How does a small binder get a grip on a surface where oily and charged groups lie side by side? The site here, on muconolactone delta-isomerase from Mycobacteriaceae, mixes nonpolar strand residues and proline-rich loops with charged helix side chains and exposed backbone. A binder has to cover the greasy parts without stranding polar groups that would otherwise have water for company.

The target sequence is: MSSIGFVVPVPAGKEQADREWMSALDGEKRAEYLTEWKKAGFKHHTVWQQQTPNGTVDIVYLEADDIPTAMQAVTSSDSPFHQWFRERVRDVHDLDLTQQNPPTPTLLHDASF

The starting binder is a nanobody: QVQLQESGGGLVQAGGSLRLSCAASGSNLKYLRMGWYRQAPGKLRELVAAIGRFGSTVYADSVKGRFTISRDNAKNTVYLQMNSLKAEDTAVYYCNAAEISLYDFRTYWGQGTQVTVSS

In silico complex, binder last:
């Protein structure tokens, strides 16, 4: 089991739109989301929106057995759900996920109790 | 380093119009989210309008239907068309640019241009 955590900027004026599309994953998009993200290999997905003095960010946490492979579906799948997901990121975050290749965050510590 | 130069501010009568311009240098506008903020004396700086790299726009509720943000990537310039101006629109208007990537967010500000709406 692998995990990754990272932040994604939320541009000013997009905070409510960000909350709305995230809530659609528990509403009108839930069936497609569960089907497609399980198929991609995701085991857990958590998003927090946090306001900071320098702006708003989403804190994203993901688990999968193979994070690179699971992320490939999000960035590249032709399924209607993944296309919708990428369009939401484009509209809300002003990002094109097909063009992103940032360094992977370094895991410093991981403990269970 | 992105540099921003505003122009087009001034004194205008209520009900009138102004067009603000913001010329960017140091980066291609197509890579930038562009916006206008304003600050009246004694008030916090507030977002007025923004336009994303892919054309998505946002407006403050107080300016919807009266202001229009647009971009001209060939001229590396963003505009704010302000119609039906009111006394409450009096403020210093600041151009803002943002470079956004998955893990990073850098912003740049212009020096501001004064807009004064008289009765």
């Amino acid at each position: 089991m692998s995990s990754i955590g990272f932040v994604v900027p939320v541009p000013a004026g997009k905070e409510q739109a960000d909350r709305e599309w995230m809530s659609a994953l528990d509403g009108e998009k839930r069936a497609e989301y569960l089907t497609e993200w399980k198929k991609a290999g995701f085991k857990h997905h958590t998003v927090w929106q946090q306001q900071t003095p320098n702006g708003t960010v989403d804190i994203v946490y993901l688990e999968a057995d193979d994070i690179p492979t699971a992320m490939q579906a999000v960035t590249s799948s032709d399924s209607p759900f993944h296309q919708w997901f990428r369009e939401r990121v484009r509209d809300v975050h002003d990002l094109d996920l097909t063009q992103q290749n940032p360094p992977t965050p370094t895991l410093l510590h991981d403990a269970s109790f | 380093q992105v540099q921003l130069q505003e122009s087009g501010g001034g004194l205008v009568q209520a009900g009138g119009s102004l067009r603000l311009s913001c010329a960017a240098s140091g980066s291609n506008l197509k890579y930038l989210r562009m916006g206008w903020y304003r600050q009246a004396p004694g008030k916090l700086r507030e977002l007025v309008a923004a336009i994303g790299r892919f054309g998505s726009t946002v407006y403050a509720d107080s300016v919807k239907g009266r202001f229009t943000i647009s971009r001209d990537n060939a001229k590396n310039t963003v505009y704010l068309q302000m119609n039906s101006l009111k006394a409450e629109d009096t403020a210093v208007y600041y151009c803002n640019a943002a470079e956004i990537s998955l893990y990073d967010f850098r912003t740049y500000w212009g020096q501001g241009t004064q807009v004064t709406v008289s009765s």

Residues are numbered sequentially along each chain, not by an antibody scheme. Nothing here is measured in a lab: the structures and the effects on binding are all computed. Each step makes one substitution in the working design, the best nanobody so far, and is compared with it.

## Step 1: L102→R

Can CDR3 take a charge in place of a leucine? With L102→R, predicted affinity decreases. The leucine rests against the target's V8 and P102 and makes a backbone hydrogen bond with its Q100. Arginine keeps only the proline contact, suggesting that a compact, nonpolar side chain suits this spot better.

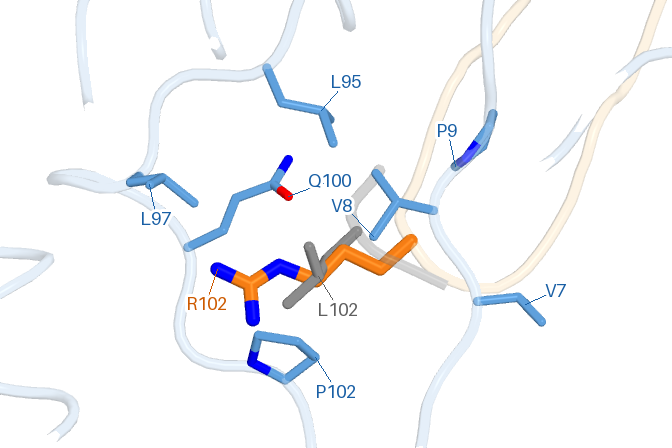
L102→R near the target's V8, Q100 and P102, with the old side chain gray, the new one orange and target residues blue. The close-ups each come from a single predicted structure, whose polar contacts are dashed; the description keeps to bonds found in a majority of the models.

## Step 2: S56→K

What if a CDR2 serine becomes lysine? S56→K is expected to hurt badly. Serine hydrogen-bonds to both K14 and D91 on the target, while lysine forms a salt bridge with D91 and loses K14. A small hydroxyl can serve both opposite charges, whereas a long cation probably attracts one and repels the other.

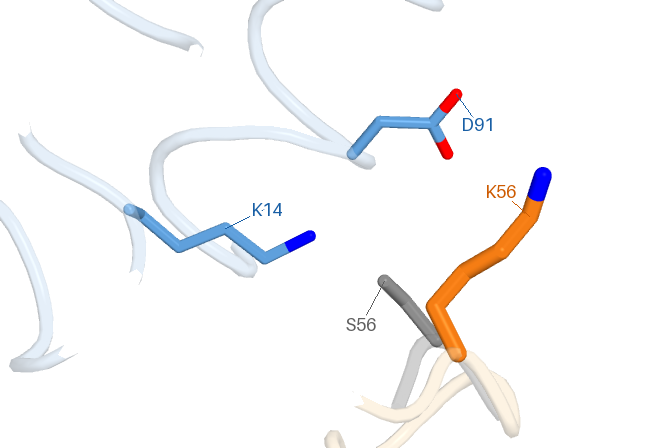
S56→K beside the target's K14 and D91.

## Step 3: F54→I

Can isoleucine stand in for CDR2's phenylalanine? Predicted affinity decreases sharply with F54→I. The original ring lies against the target's R90, D94 and L95. With isoleucine, the complex cannot be modelled reliably, so there are no new contacts to read.

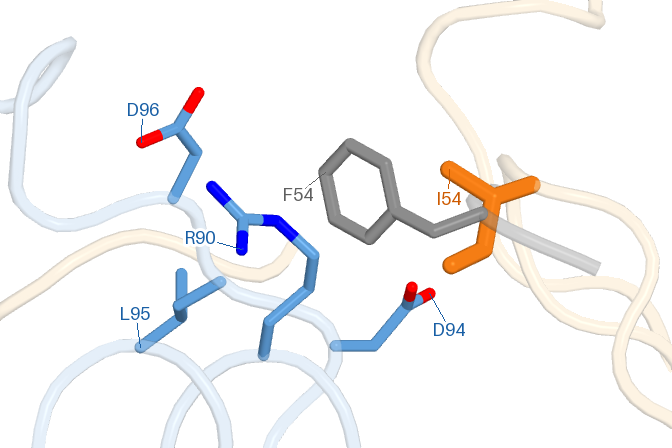
F54→I with the target's R90, D94, L95 and D96.

## Step 4: F54→L

How does leucine, which branches farther from the backbone, fare here? F54→L is also expected to hurt a great deal. Again no dependable binding arrangement emerges, so isoleucine's early branch is unlikely to be the whole problem.

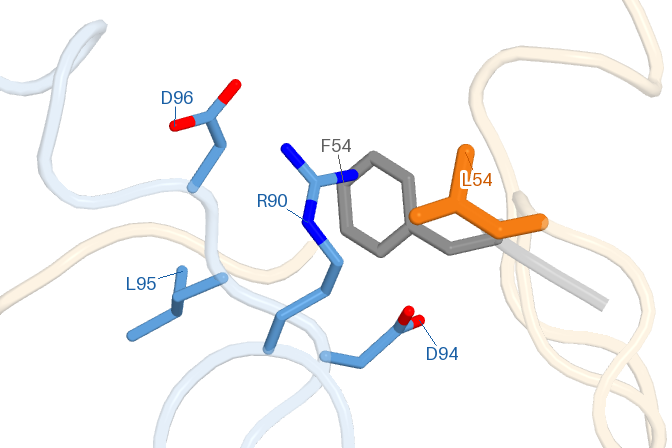
F54→L near the target's R90 and D94 to D96.

## Step 5: F54→M

What about flexible methionine? F54→M brings another large decrease in predicted affinity and another uncertain complex. All three replacements are hydrophobic, so greasiness alone seems insufficient. The likely requirement is a broad, flat ring that can cover the target's L95 along with the carbon portions of R90 and D94.

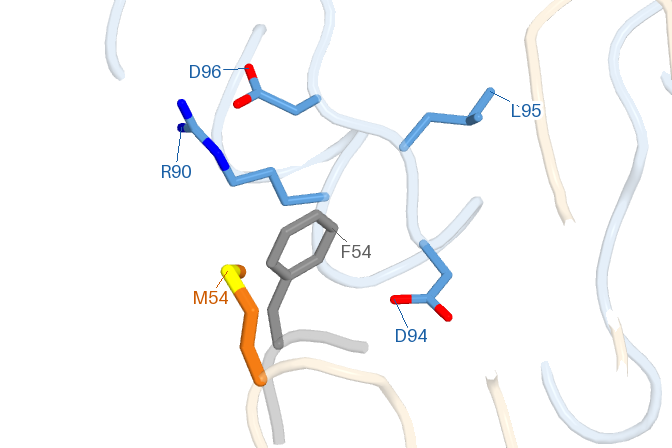
F54→M alongside the target's R90, D94, L95 and D96.

## Step 6: G52→D

What happens when CDR2's G52 gains an acidic side chain? G52→D is expected to hurt severely. Glycine only grazes the target's D94, but aspartate presses a second negative charge against it. The binder also loses R53's backbone hydrogen bond to D94 and F54's contact with L95, as though repulsion or crowding shifts the loop.

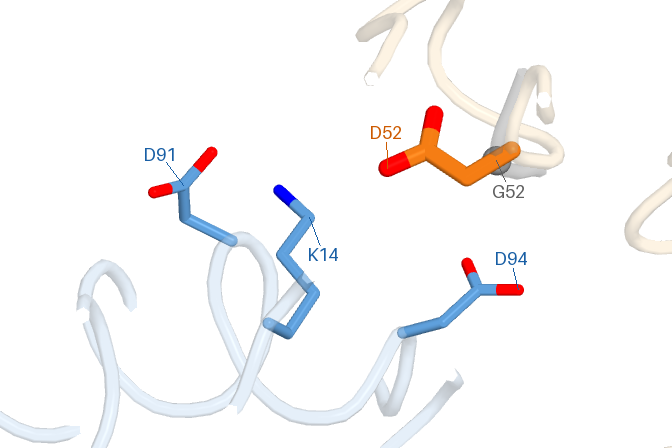
G52→D with the target's K14, D91 and D94.

## Step 7: R33→Y

How does tyrosine compare with arginine in CDR1? With R33→Y, predicted affinity increases. Both residues touch the target's P11 and hydrogen-bond to the backbone of its A12, but tyrosine also reaches D94. Aromatic rings sit well against proline, and this one plausibly fills the space between P11 and D94 more snugly. Y33 joins the working design.

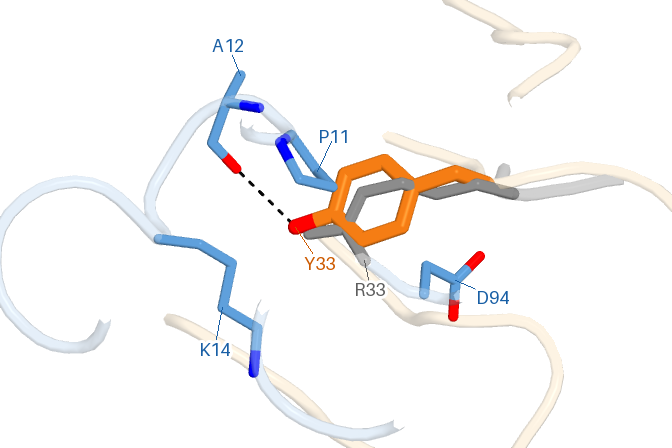
R33→Y among the target's P11, A12, K14 and D94.

## Step 8: A50→I

What does a larger hydrophobic residue do at CDR2's A50? A50→I is expected to hurt heavily. Alanine just brushes the target's A12, and with isoleucine the model finds no convincing placement for the nanobody. The light contact may reflect a tight space with no room to fill.

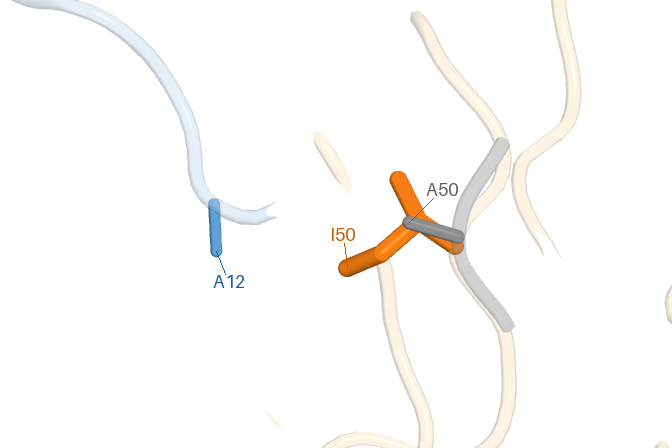
A50→I next to the target's A12.

## Step 9: F105→M

Can methionine replace the phenylalanine in CDR3? F105→M is expected to help. Both side chains lean on the target's P9, so the contacts do not explain the gain, though a flexible chain may settle against the proline more easily. The working design now carries Y33 and M105.

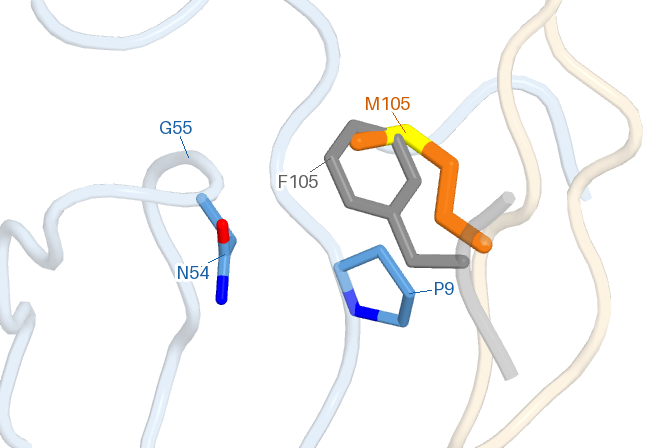
F105→M with the target's P9, N54 and G55.

## Step 10: Y33→W

How does a bigger ring do at binder position 33? Predicted affinity decreases with Y33→W. Tryptophan keeps the target's P11 and D94 and adds K14, but the hydrogen bond to A12 disappears, as does the contact between A12 and the binder's framework residue L47. The extra bulk may nudge that target loop away, and Y33 stays.

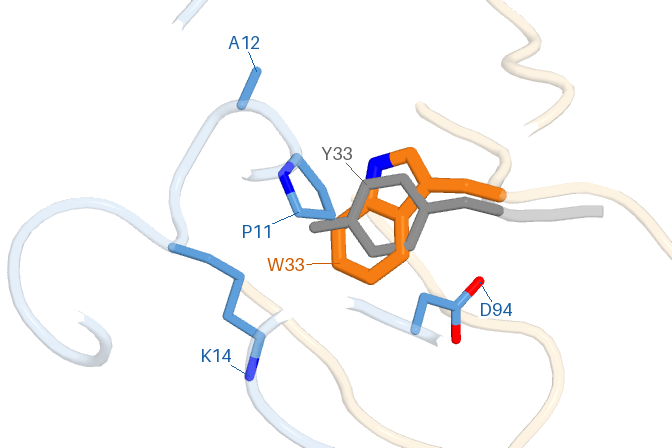
Y33→W among the target's P11, A12, K14 and D94.

## Step 11: V58→H

What if CDR2's valine becomes a polar ring? V58→H leaves predicted affinity about the same. Valine touches the target's G13 and K14, whereas histidine gives up K14, stays against G13 and hydrogen-bonds to its backbone. The trade appears even, and the working design keeps valine.

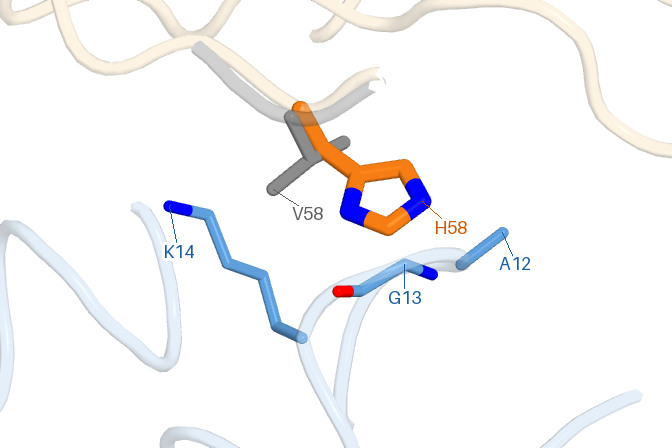
V58→H beside the target's A12, G13 and K14.

## Step 12: D104→E

Does lengthening an acid in CDR3 matter? D104→E is expected to make little difference. Either residue only skims the target's P9. The binder's neighboring Y103 gains a hydrogen bond to the backbone of target P103, but with no evident net benefit, so D104 remains.

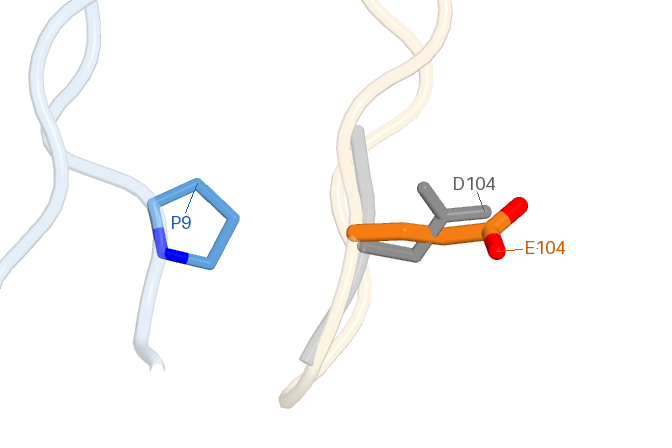
D104→E near the target's P9.

## Step 13: G52→R

How does a positive charge fare at binder position 52? With G52→R, predicted affinity decreases steeply. Arginine might in principle pair with the target's D94, which glycine hardly reaches, but no trustworthy complex is obtained. Since both charges do poorly, the likelier constraint is lack of room or a backbone shape that needs glycine.

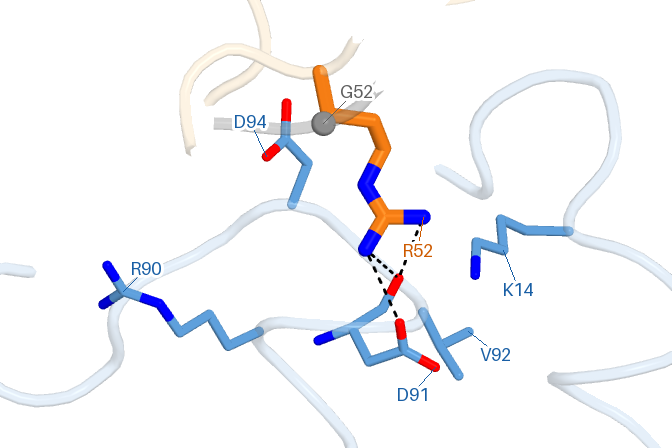
G52→R with the target's K14, R90, D91, V92 and D94.

## Step 14: I100→V

What comes of trimming CDR3's isoleucine by one carbon? I100→V leaves predicted affinity essentially unchanged. Valine holds on to the target's P9 and L95 but lets go of P11, while the binder's Y33 picks up K14. The patch seems to accept either branched side chain, and I100 is retained.

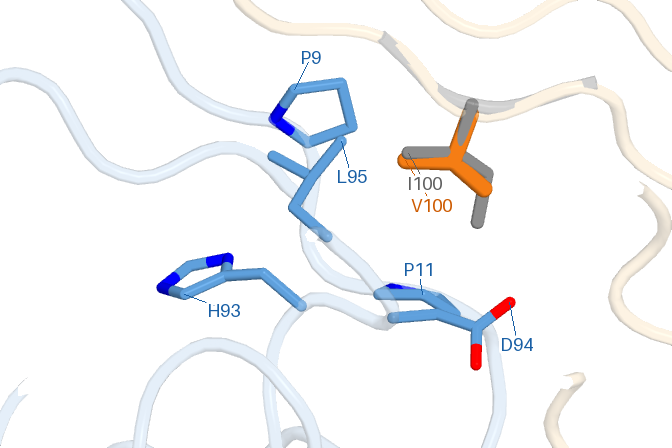
I100→V with the target's P9, P11, H93, D94 and L95.

## Step 15: A50→D

Can binder position 50 take a short acid? A50→D is expected to hurt greatly. Like alanine, aspartate makes only glancing contact with the target's A12. The binder's Y33 loses its hydrogen bond to A12, while its Y103 gains one to the backbone of target P103. That swap hardly explains so large a drop. As with isoleucine, crowding is plausible, perhaps compounded by burying a charge.

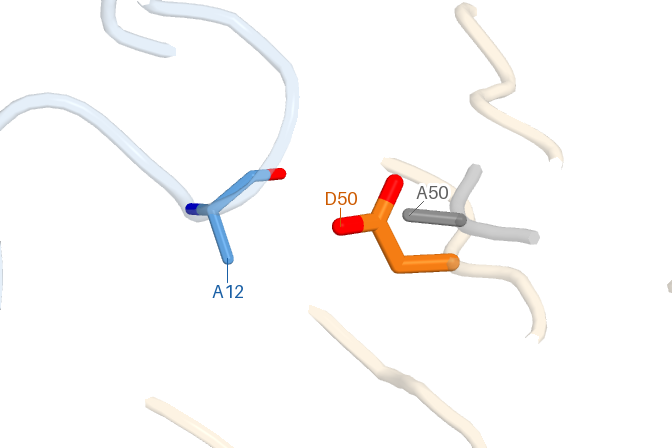
A50→D next to the target's A12.

## Step 16: Y33→H

What does a smaller ring do at binder position 33? With Y33→H, predicted affinity holds roughly steady. Histidine still meets the target's P11 and D94, although the A12 hydrogen bond goes and the binder's I100 slips off P11. That hydrogen bond therefore looks dispensable, and a modest ring spanning P11 and D94 best fits the results for all the variants here. Tyrosine stays.

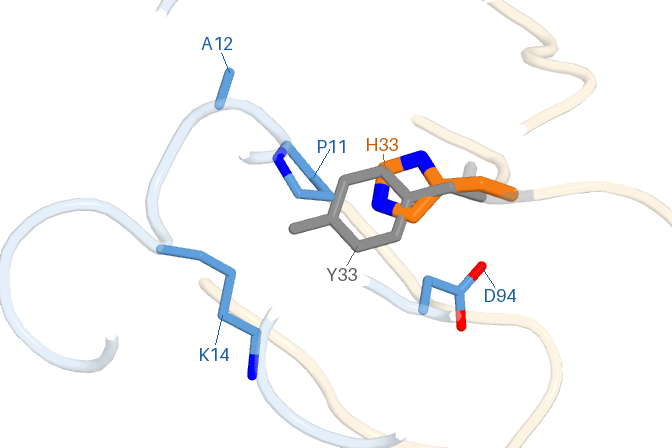
Y33→H among the target's P11, A12, K14 and D94.

## What this target wants

The best design overall carries R33→Y + F105→M. Its predicted affinity is far higher than the starting nanobody's, and its interface is modelled with confidence.

Its sequence is: QVQLQESGGGLVQAGGSLRLSCAASGSNLKYLYMGWYRQAPGKLRELVAAIGRFGSTVYADSVKGRFTISRDNAKNTVYLQMNSLKAEDTAVYYCNAAEISLYDMRTYWGQGTQVTVSS

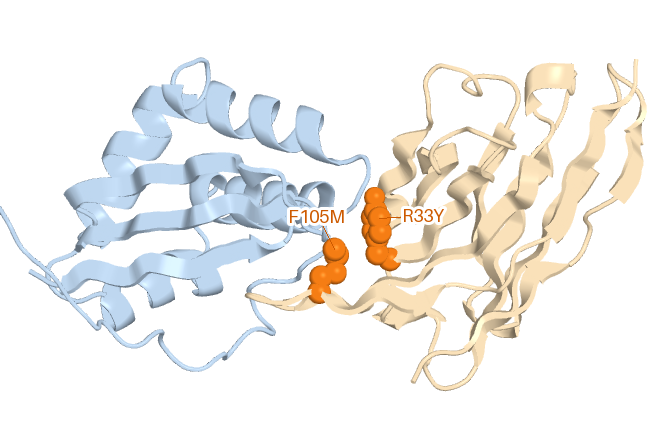
The whole final complex, with the target pale blue, the binder pale orange and the substituted side chains Y33 and M105 as orange spheres.

The predictions are strictest about CDR2. They favor the aromatic F54 against the target's R90 and D94 to D96, and the small, polar S56 between its K14 and D91. Binder positions 50 and 52 do best as alanine and glycine, despite making so little contact. R53, never varied, engages target D94 through hydrogen bonds and a salt bridge in the final model.

Along the target's strand and proline-rich loops, the predictions favor mostly nonpolar cover: tyrosine or histidine at binder position 33 over P11, isoleucine or valine at 100 against P9 and L95, leucine at 102 by V8, and methionine at 105 on P9. The untested Y103 meets the target's F6, P102 and P105 and pairs backbone to backbone with V7, while the binder's L47 rests on A12. Binder positions 58 and 104 tolerate the one alternative tried at each.

The predictions disfavor added bulk or charge at binder positions 50 and 52, aliphatic replacements at 54, long cations at 56 and 102, and a ring as large as tryptophan at 33. On this surface, they favor a side chain that fits its space over one that merely adds a hydrogen bond or salt bridge.